# Nanobody substitutions at the GrpE interface

The target was GrpE from Actinomycetes, the nucleotide exchange factor for the chaperone DnaK. Its site combined a helical face rich in charged residues with neighbouring strands and loops bearing hydrophobic patches.

Target sequence: MRSELAGLHEQAKFLNGVLDRLHAENERLRNAESQRSVQPALRELMKLADDWGGRGASLREQPDGDDLAKLCGEVVEDVLLVLERQGFERFHAEVGAEFDRQEQRAVGTLPTDDGALDGRIAQYRKPGFRADGRVVRFAEVVLHKVTPPPAP

Starting nanobody: EVQLVESGGGLVQPGGSLRLSCAASGVTFSTNTIGWFRQAPGKGREFVATHWIAWYGGRTNYADSVKGRFTISRDNAGNSVYLQMNSLRAEDTAVYYCLFMEFDSDSDSDAVTYWGQGTQVTVSS

Co-folded model of the target and the binder:
């Protein structure tokens, strides 16, 4: 009787450990499945925002395009609002700040004769996005680059 | 091939005005940054003004030394960029260059930068 009870207690302890591990793994798999089913659509929304931003930029180069370009900007803001409601946090680079290669991608440079500006952000282009504290898209920036004087 | 041709430079008295123009030809895709830079003798190129398209709107930036005096603009129909320079000072004397920076929206490739030949602005009494 006492020996059988001790064996049952060891079985119960083992089974509780297995249940705890299965519960943790089940929770992990549910979270991963949720992210996989939603995240491709949210990435397409980022591309949609980029596409409408580009349409607005093109319209500003045309006569009488300013009103339509403003409408394109409003579409971009609406898409960004959807992304933010879904937990995608927009972030911008700041003009004058130091380049941060963990969150930013440099896509070009602009010359300067001010050495204090060298490698600092001259422009921002596209915002970055985070989800759950992780960067899912880098912000795009243009950096200052010190240009040497012309040769005599 | 993309070519930029500046014009409108010249000699002007202090307090005077000039309007620089930059005609762009050969542009094959959307330009996202336009700008003006200047270079005095023996110095590097100095930023004057840029207009760039942030994702959902235009942004304009000026050097502190020209704020309130200079205005960058674009003629959407003519592929031209302008710099209106008012209240000119002797320290504004330089060769002025226009810049176009183009980005390929469909790839991760770096921007391509184009410079004009320059136009001389001389401010003296």
């Amino acid at each position: 009787m006492r020996s059988e009870l001790a064996g049952l207690h060891e079985q119960a302890k083992f089974l509780n450990g297995v249940l705890d591990r299965l519960h943790a793994e089940n929770e992990r798999l549910r979270n991963a499945e949720s992210q996989r089913s939603v995240q491709p659509a949210l990435r397409e929304l980022m591309k949609l925002a980029d596409d409408w931003g580009g349409r607005g930029a093109s319209l500003r180069e045309q006569p009488d395009g300013d009103d339509l370009a403003k409408l394109c900007g409003e579409v971009v803001e609406d898409v960004l609002l959807v992304l933010e409601r879904q937990g995608f946090e927009r972030f911008h680079a700041e003009v004058g700040a130091e380049f941060d290669r963990q969150e930013q991608r440099a896509v070009g440079t602009l010359p300067t004769d001010d050495g204090a500006l060298d490698g600092r952000i001259a422009q921002y282009r596209k915002p970055g996005f985070r989800a759950d504290g992780r960067v899912v898209r880098f912000a795009e920036v243009v950096l200052h680059k010190v240009t040497p004087p012309p040769a005599p | 091939e993309v070519q930029l041709v500046e014009s409108g430079g010249g000699l002007v008295q202090p307090g005077g005005s000039l309007r620089l123009s930059c005609a762009a030809s050969g542009v094959t895709f959307s330009t996202n940054t336009i700008g003006w830079f200047r270079q005095a003798p023996g110095k590097g190129r100095e930023f004057v003004a840029t207009h760039w398209i942030a994702w959902y709107g235009g942004r304009t930036n000026y050097a502190d030394s020209v704020k309130g005096r200079f205005t960058i603009s674009r003629d959407n129909a003519g592929n031209s960029v302008y710099l209106q320079m008012n209240s000119l000072r002797a320290e504004d004397t330089a060769v002025y260059y226009c810049l176009f920076m183009e980005f390929d929206s469909d790839s991760d490739s770096d921007a391509v930068t184009y410079w004009g030949q320059g136009t001389q602005v001389t401010v003296s009494s």

All structures were computer models, and the binding effects were predicted from them rather than measured. Numbering is sequential along each chain, not an antibody scheme. Residues belong to the binder unless marked as the target's.

## 1. Positions 30 and 58

According to the prediction, the variant with tyrosine in place of Ser30 and alanine in place of Gly58 bound better than the starting nanobody. In CDR1, Ser30 had only grazed the target, whereas tyrosine lay against target Gly54 and Arg55 and hydrogen-bonded to that arginine and the target's Asp51 backbone. In CDR2, Ala58 added contact with target Glu61. Either could have helped by covering more of the helix, and both entered the working design.

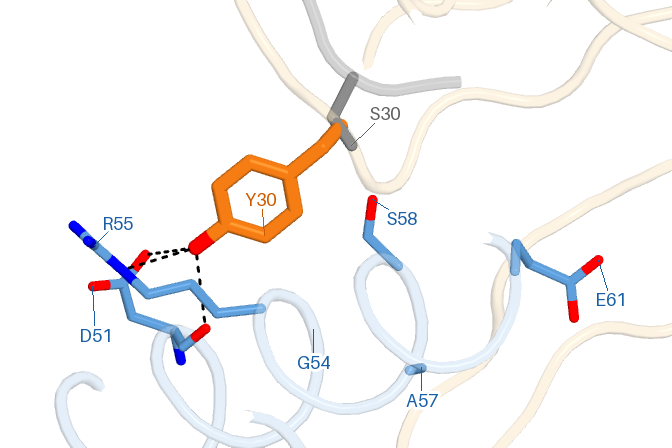
Tyrosine (orange) in place of Ser30 (gray), with target residues including Asp51, Gly54 and Arg55 in blue. These views use one predicted model apiece and draw its polar contacts as dashes; a bond that most other predictions lack is treated as absent in the text.

## 2. Positions 30 and 52

With glutamine in place of Tyr30 and tyrosine in place of Trp52, predicted affinity roughly held. Gln30 gave up the helix contacts, while Tyr52 in CDR2 rested on target Gln123 as tryptophan had. The contacts did not explain why the loss cost so little. Neither substitution was kept.

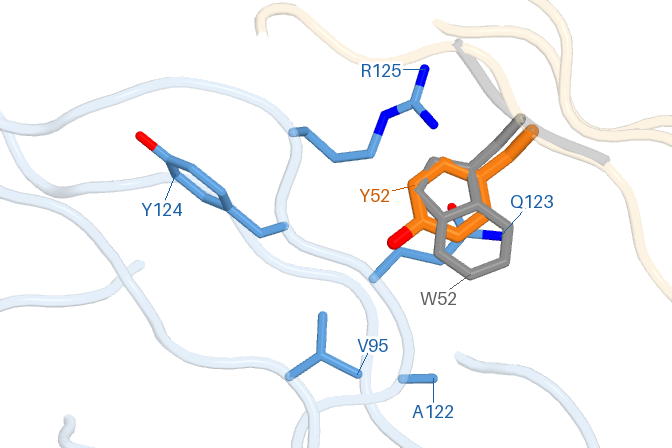
Tyrosine in place of Trp52, near target Gln123, Tyr124 and Arg125.

## 3. Positions 31 and 105

Following substitution of tyrosine in place of Thr31 and phenylalanine in place of Ser105, the target was predicted to be bound worse than by the working design. Tyr31 in CDR1 added hydrogen bonds to the target backbone at Asp50 and Gly54. Phe105 in CDR3 only brushed target Lys47 and Asp51, possibly leaving a hydrophobic ring exposed among charges.

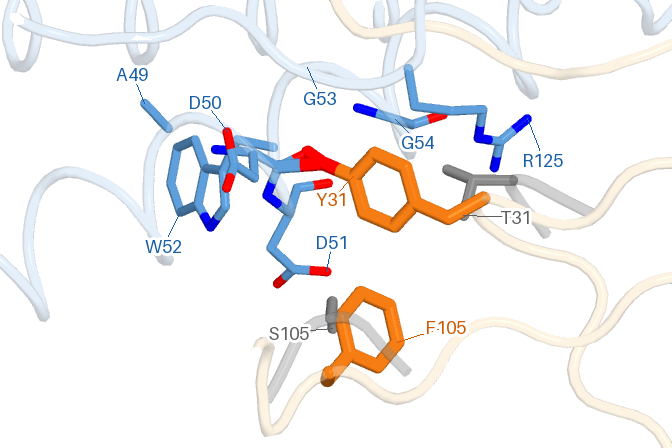
Tyrosine in place of Thr31 and phenylalanine in place of Ser105, with target Asp50, Asp51 and Gly54.

## 4. Positions 105 and 106

Aspartate in place of Ser105 and lysine in place of Asp106 pushed predicted binding upward. Both original CDR3 residues had scarcely reached the target. Asp105 now met target Asp50 and Lys126, with a backbone hydrogen bond to the latter, and Lys106 met target Asp51. Better charge matching may have outweighed the new lysine's closeness to target Arg55. Both substitutions were carried forward.

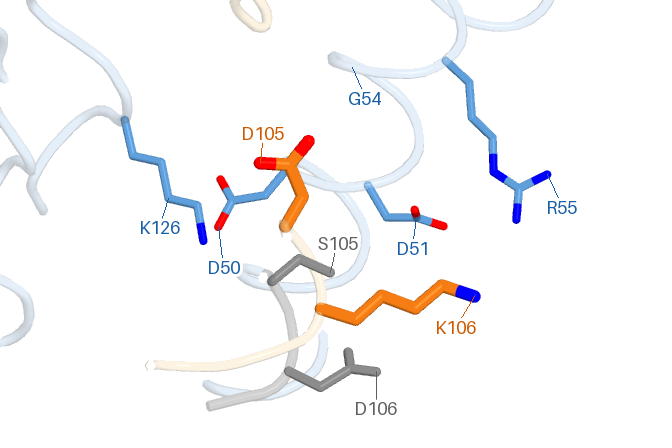
Aspartate in place of Ser105 and lysine in place of Asp106, with target Asp50, Asp51, Arg55 and Lys126.

## 5. Positions 30 and 31

The binder bearing glycine in place of Tyr30 and isoleucine in place of Thr31 was predicted to engage the target far less tightly than the working design. Glycine lost the hold on target Arg55, and Ile31 traded contact with target Gly54 for a backbone hydrogen bond to target Arg125. Asp105 and Lys106 also lost helix contacts, suggesting that the loosening spread to CDR3.

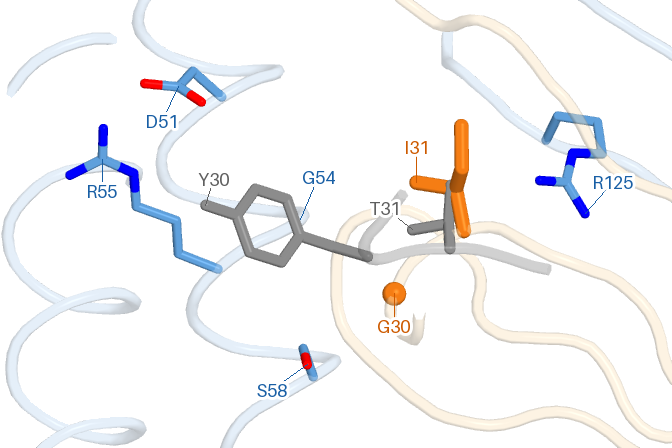
Glycine in place of Tyr30 and isoleucine in place of Thr31, with target Gly54, Arg55 and Arg125.

## 6. Positions 30 and 34

According to the prediction, the variant with glycine in place of Tyr30 and methionine in place of Ile34 bound about as well as the working design. Contact with target Arg55 disappeared, but Gly30 made a backbone hydrogen bond to target Ser58, and Phe29 settled against target Ser58 and Leu59, perhaps compensating. Neither residue at position 34 made lasting contact. The working design stayed unchanged.

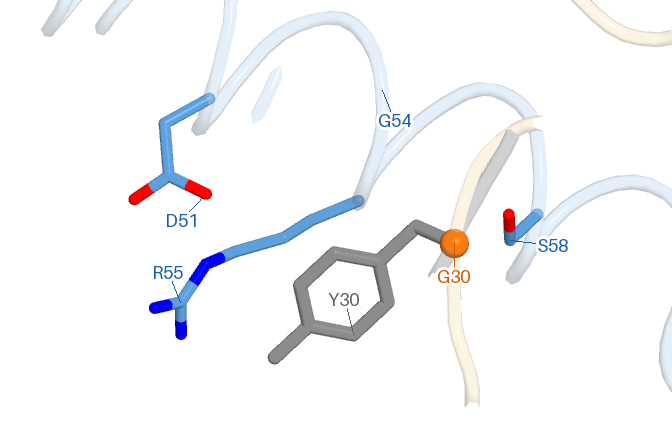
Glycine in place of Tyr30, near target Arg55 and Ser58.

## 7. Positions 31 and 32

With tryptophan in place of Thr31 and aspartate in place of Asn32, predicted affinity fell sharply. Trp31 still touched target Gly54, while Asp32 lost a marginal contact with target Arg125. Neighbouring Tyr30 let go of target Arg55, so the bulky indole may have displaced CDR1.

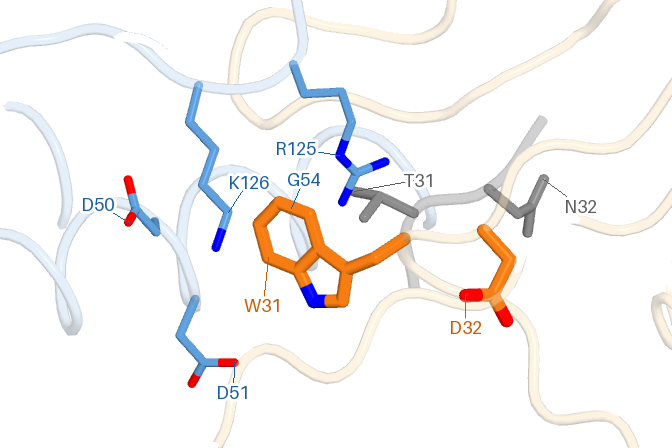
Tryptophan in place of Thr31 and aspartate in place of Asn32, with target Gly54 and Arg125.

## 8. Positions 33 and 103

Following substitution of asparagine in place of both Thr33 and Phe103, the target was expected to be bound far worse. Thr33 in CDR1 had hydrogen-bonded to target Gln123, and Phe103 in CDR3 had nestled among target Val107, Arg125 and Val142. A small amide would probably fill that patch poorly, but the variant could not be placed reliably, so its contacts were unknown.

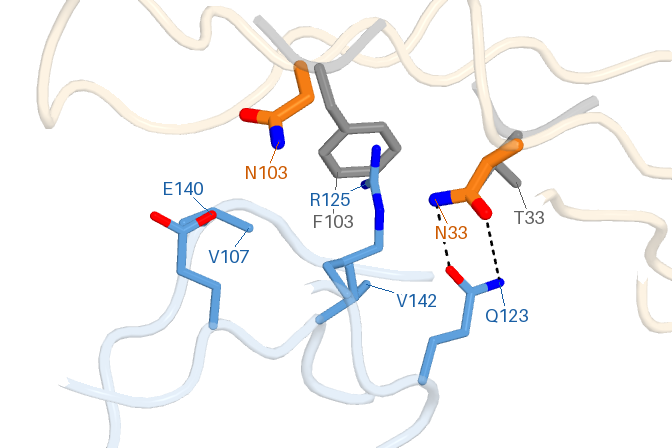
Asparagine in place of Thr33 and Phe103, with target Val107, Gln123, Arg125 and Val142.

## 9. Positions 30 and 54

Arginine in place of Tyr30 and leucine in place of Ala54 pushed predicted binding downward. Arg30 lay along the helix but replaced a hydrogen bond to target Arg55 with likely repulsion. Leu54 in CDR2 reached target Gln123 while Thr33 lost its contacts there, possibly through crowding.

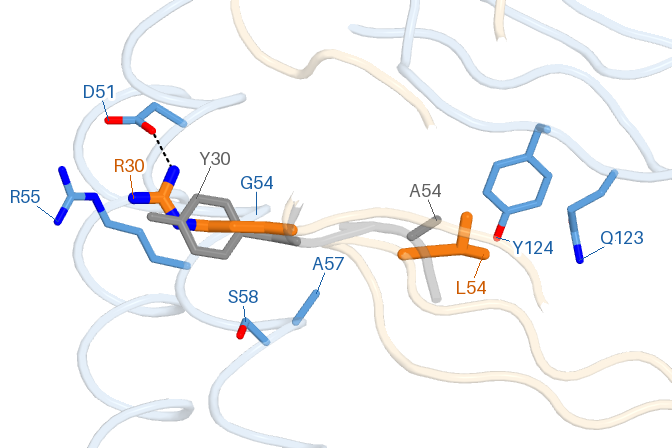
Arginine in place of Tyr30 and leucine in place of Ala54, with target Arg55, Ser58 and Gln123.

## 10. Positions 50 and 56

The binder bearing alanine in place of Thr50 and isoleucine in place of Tyr56 was predicted to engage far less tightly. In CDR2, Thr50 had made only glancing contacts, whereas Tyr56 had leaned on target Tyr124 and hydrogen-bonded to its backbone. Isoleucine lacks both ring and hydroxyl, a plausible cause, though no dependable model of this complex emerged.

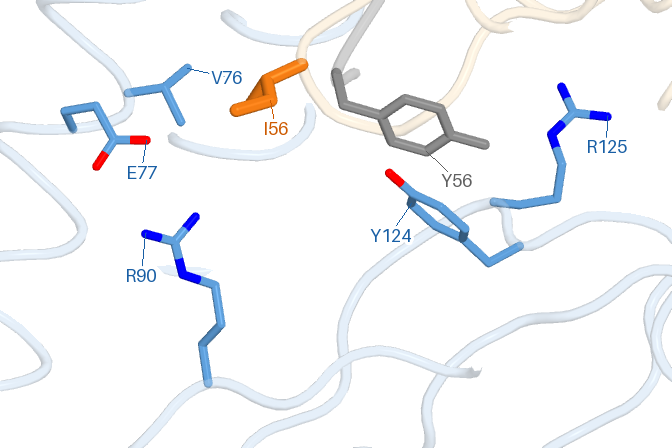
Isoleucine in place of Tyr56, with target Arg90, Tyr124 and Arg125.

## 11. Positions 34 and 52

According to the prediction, the variant with methionine in place of Ile34 and valine in place of Trp52 bound better than the working design. Met34 stayed off the interface, and Val52 only skimmed target Gln123, where tryptophan had rested. However, Trp55 gained contact with target Ala49 and Asp50, and Tyr56 moved its hydrogen bond to target Arg90. The smaller side chain may have let CDR2 reseat, although valine was never tested alone. Both substitutions were kept.

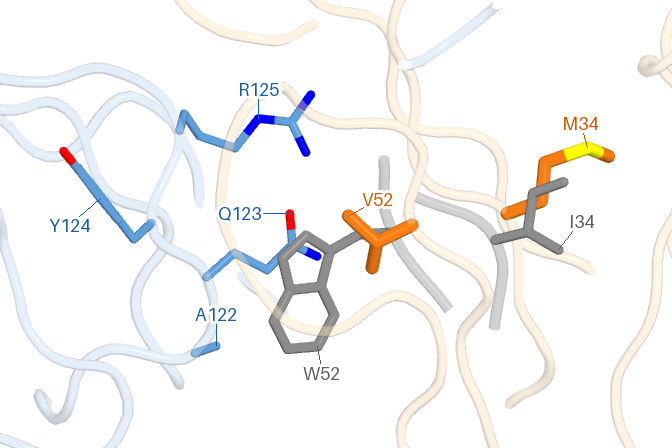
Valine in place of Trp52 and methionine in place of Ile34, with target Gln123, Tyr124 and Arg125.

## 12. Positions 30 and 106

With glycine in place of Tyr30 and aspartate in place of Lys106, computed affinity dropped steeply. Gly30 lost target Arg55, and Asp106 lost target Asp51, which it would be expected to repel. Two loops thus appeared to lose purchase on the helix together.

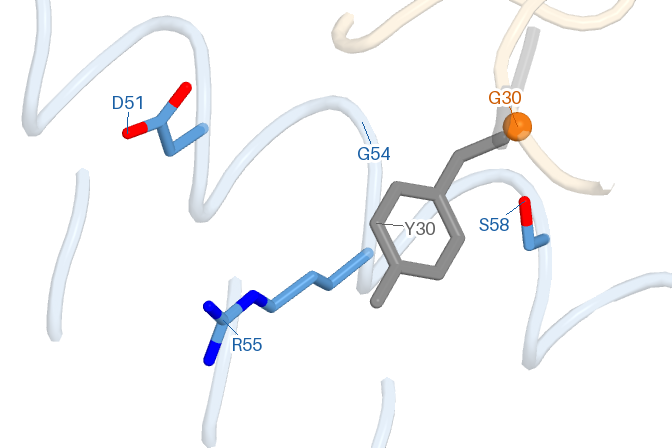
Glycine in place of Tyr30, with target Asp51, Gly54, Arg55 and Ser58.

## 13. Positions 31 and 109

Following substitution of tyrosine in place of Thr31 and arginine in place of Ser109, the target was predicted to be bound worse. Tyr31 again hydrogen-bonded to the helix backbone, but Trp55 lost target Ala49 and Gly53, and Tyr56 lost its bond to target Arg90. The larger ring may have disturbed CDR2. Arg109 in CDR3, like serine, hardly reached target Arg105.

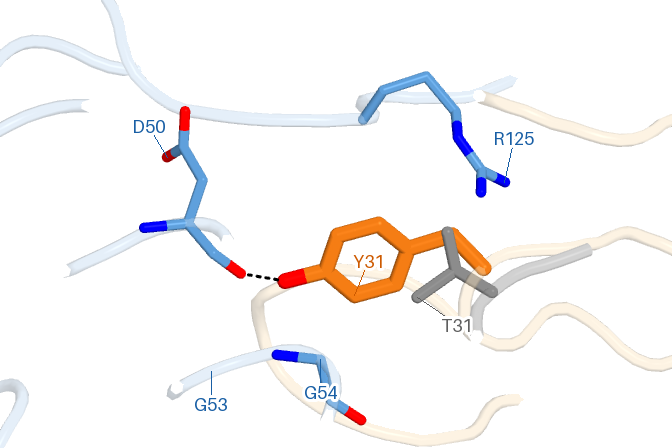
Tyrosine in place of Thr31, near target Asp50, Gly53 and Gly54.

## 14. Positions 30 and 103

Phenylalanine in place of Tyr30 and tyrosine in place of Phe103 pushed modelled binding far downward. Both rings kept their neighbours, but Phe30 lost the hydrogen bond to target Arg55. Tyr103 gained one to target Gln123, while Thr33 lost its bond to target Arg125. Since Tyr30 had sometimes been replaceable, an added hydroxyl in a largely hydrophobic patch may have contributed to the drop.

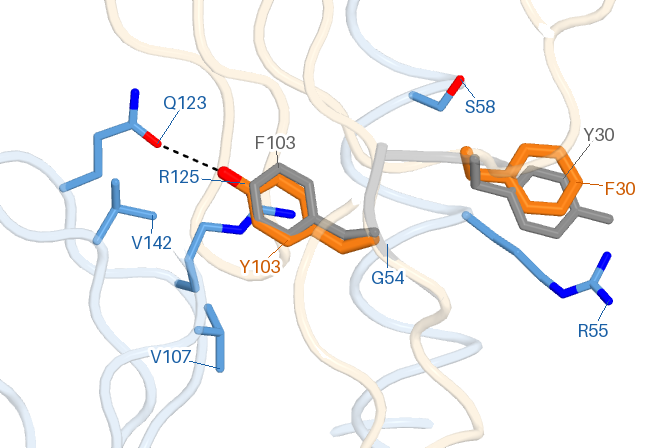
Tyrosine in place of Phe103 and phenylalanine in place of Tyr30, with target Arg55, Val107, Gln123 and Val142.

## 15. Positions 56 and 59

The binder bearing asparagine in place of Tyr56 and lysine in place of Arg59 was predicted to engage less tightly than the working design. Asn56 retained target Tyr124 but lost target Arg90, His92 and Pro127. Lys59, also in CDR2, lost arginine's salt bridge to target Glu61, suggesting that reach mattered as well as charge.

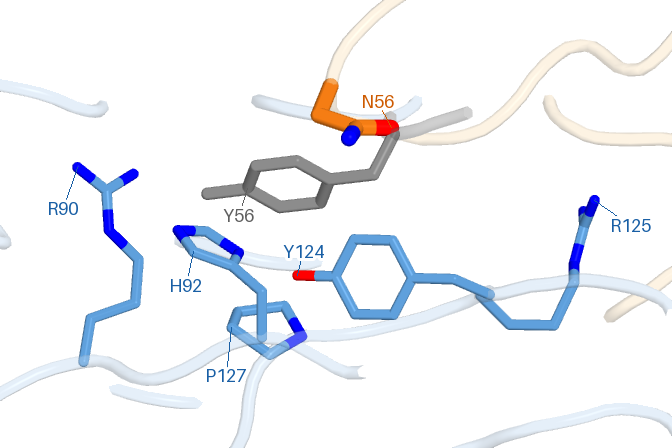
Asparagine in place of Tyr56, with target Arg90, His92, Tyr124 and Pro127.

## The final design

Variant 11 was the best overall and was predicted to bind far better than the start. Its accumulated substitutions were Tyr30, Met34, Val52, Ala58, Asp105 and Lys106.

Final sequence: EVQLVESGGGLVQPGGSLRLSCAASGVTFYTNTMGWFRQAPGKGREFVATHVIAWYGARTNYADSVKGRFTISRDNAGNSVYLQMNSLRAEDTAVYYCLFMEFDDKSDSDAVTYWGQGTQVTVSS

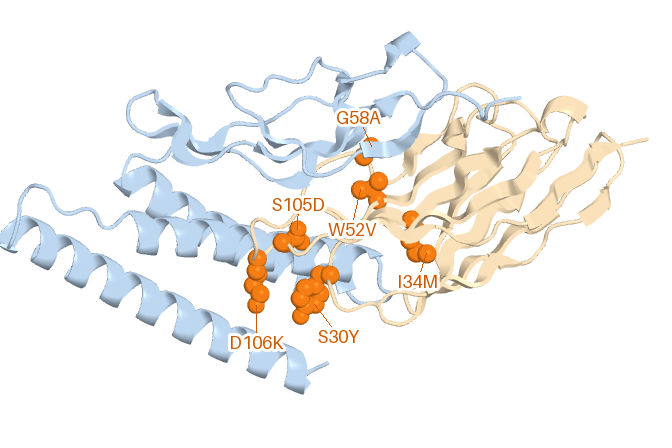
The final complex, with the target pale blue, the binder pale orange and the changed side chains as orange spheres.

## What the predictions favored

Substitutions came in pairs, so preferences at single positions remained inferences. Against the target's strands and loops, the predictions favored hydrophobic Phe103, supported by Phe37, Leu99, Met101 and Trp115, along with a small hydrogen-bonding Thr33 and the ring and hydroxyl of Tyr56. Along the helix, they favored aromatic Trp55, compact Thr31 and, less strictly, Tyr30. They also favored complementary charges: Arg59 by target Glu61, Asp105 by target Lys126, and Lys106 by target Asp51. Position 52 did not need a large ring.

The predictions argued against bulk at position 31, positive charge at 30, polar groups at 103 and non-aromatic residues at 56. Added hydrogen bonds did not ensure better predicted binding, particularly when contacts elsewhere were lost.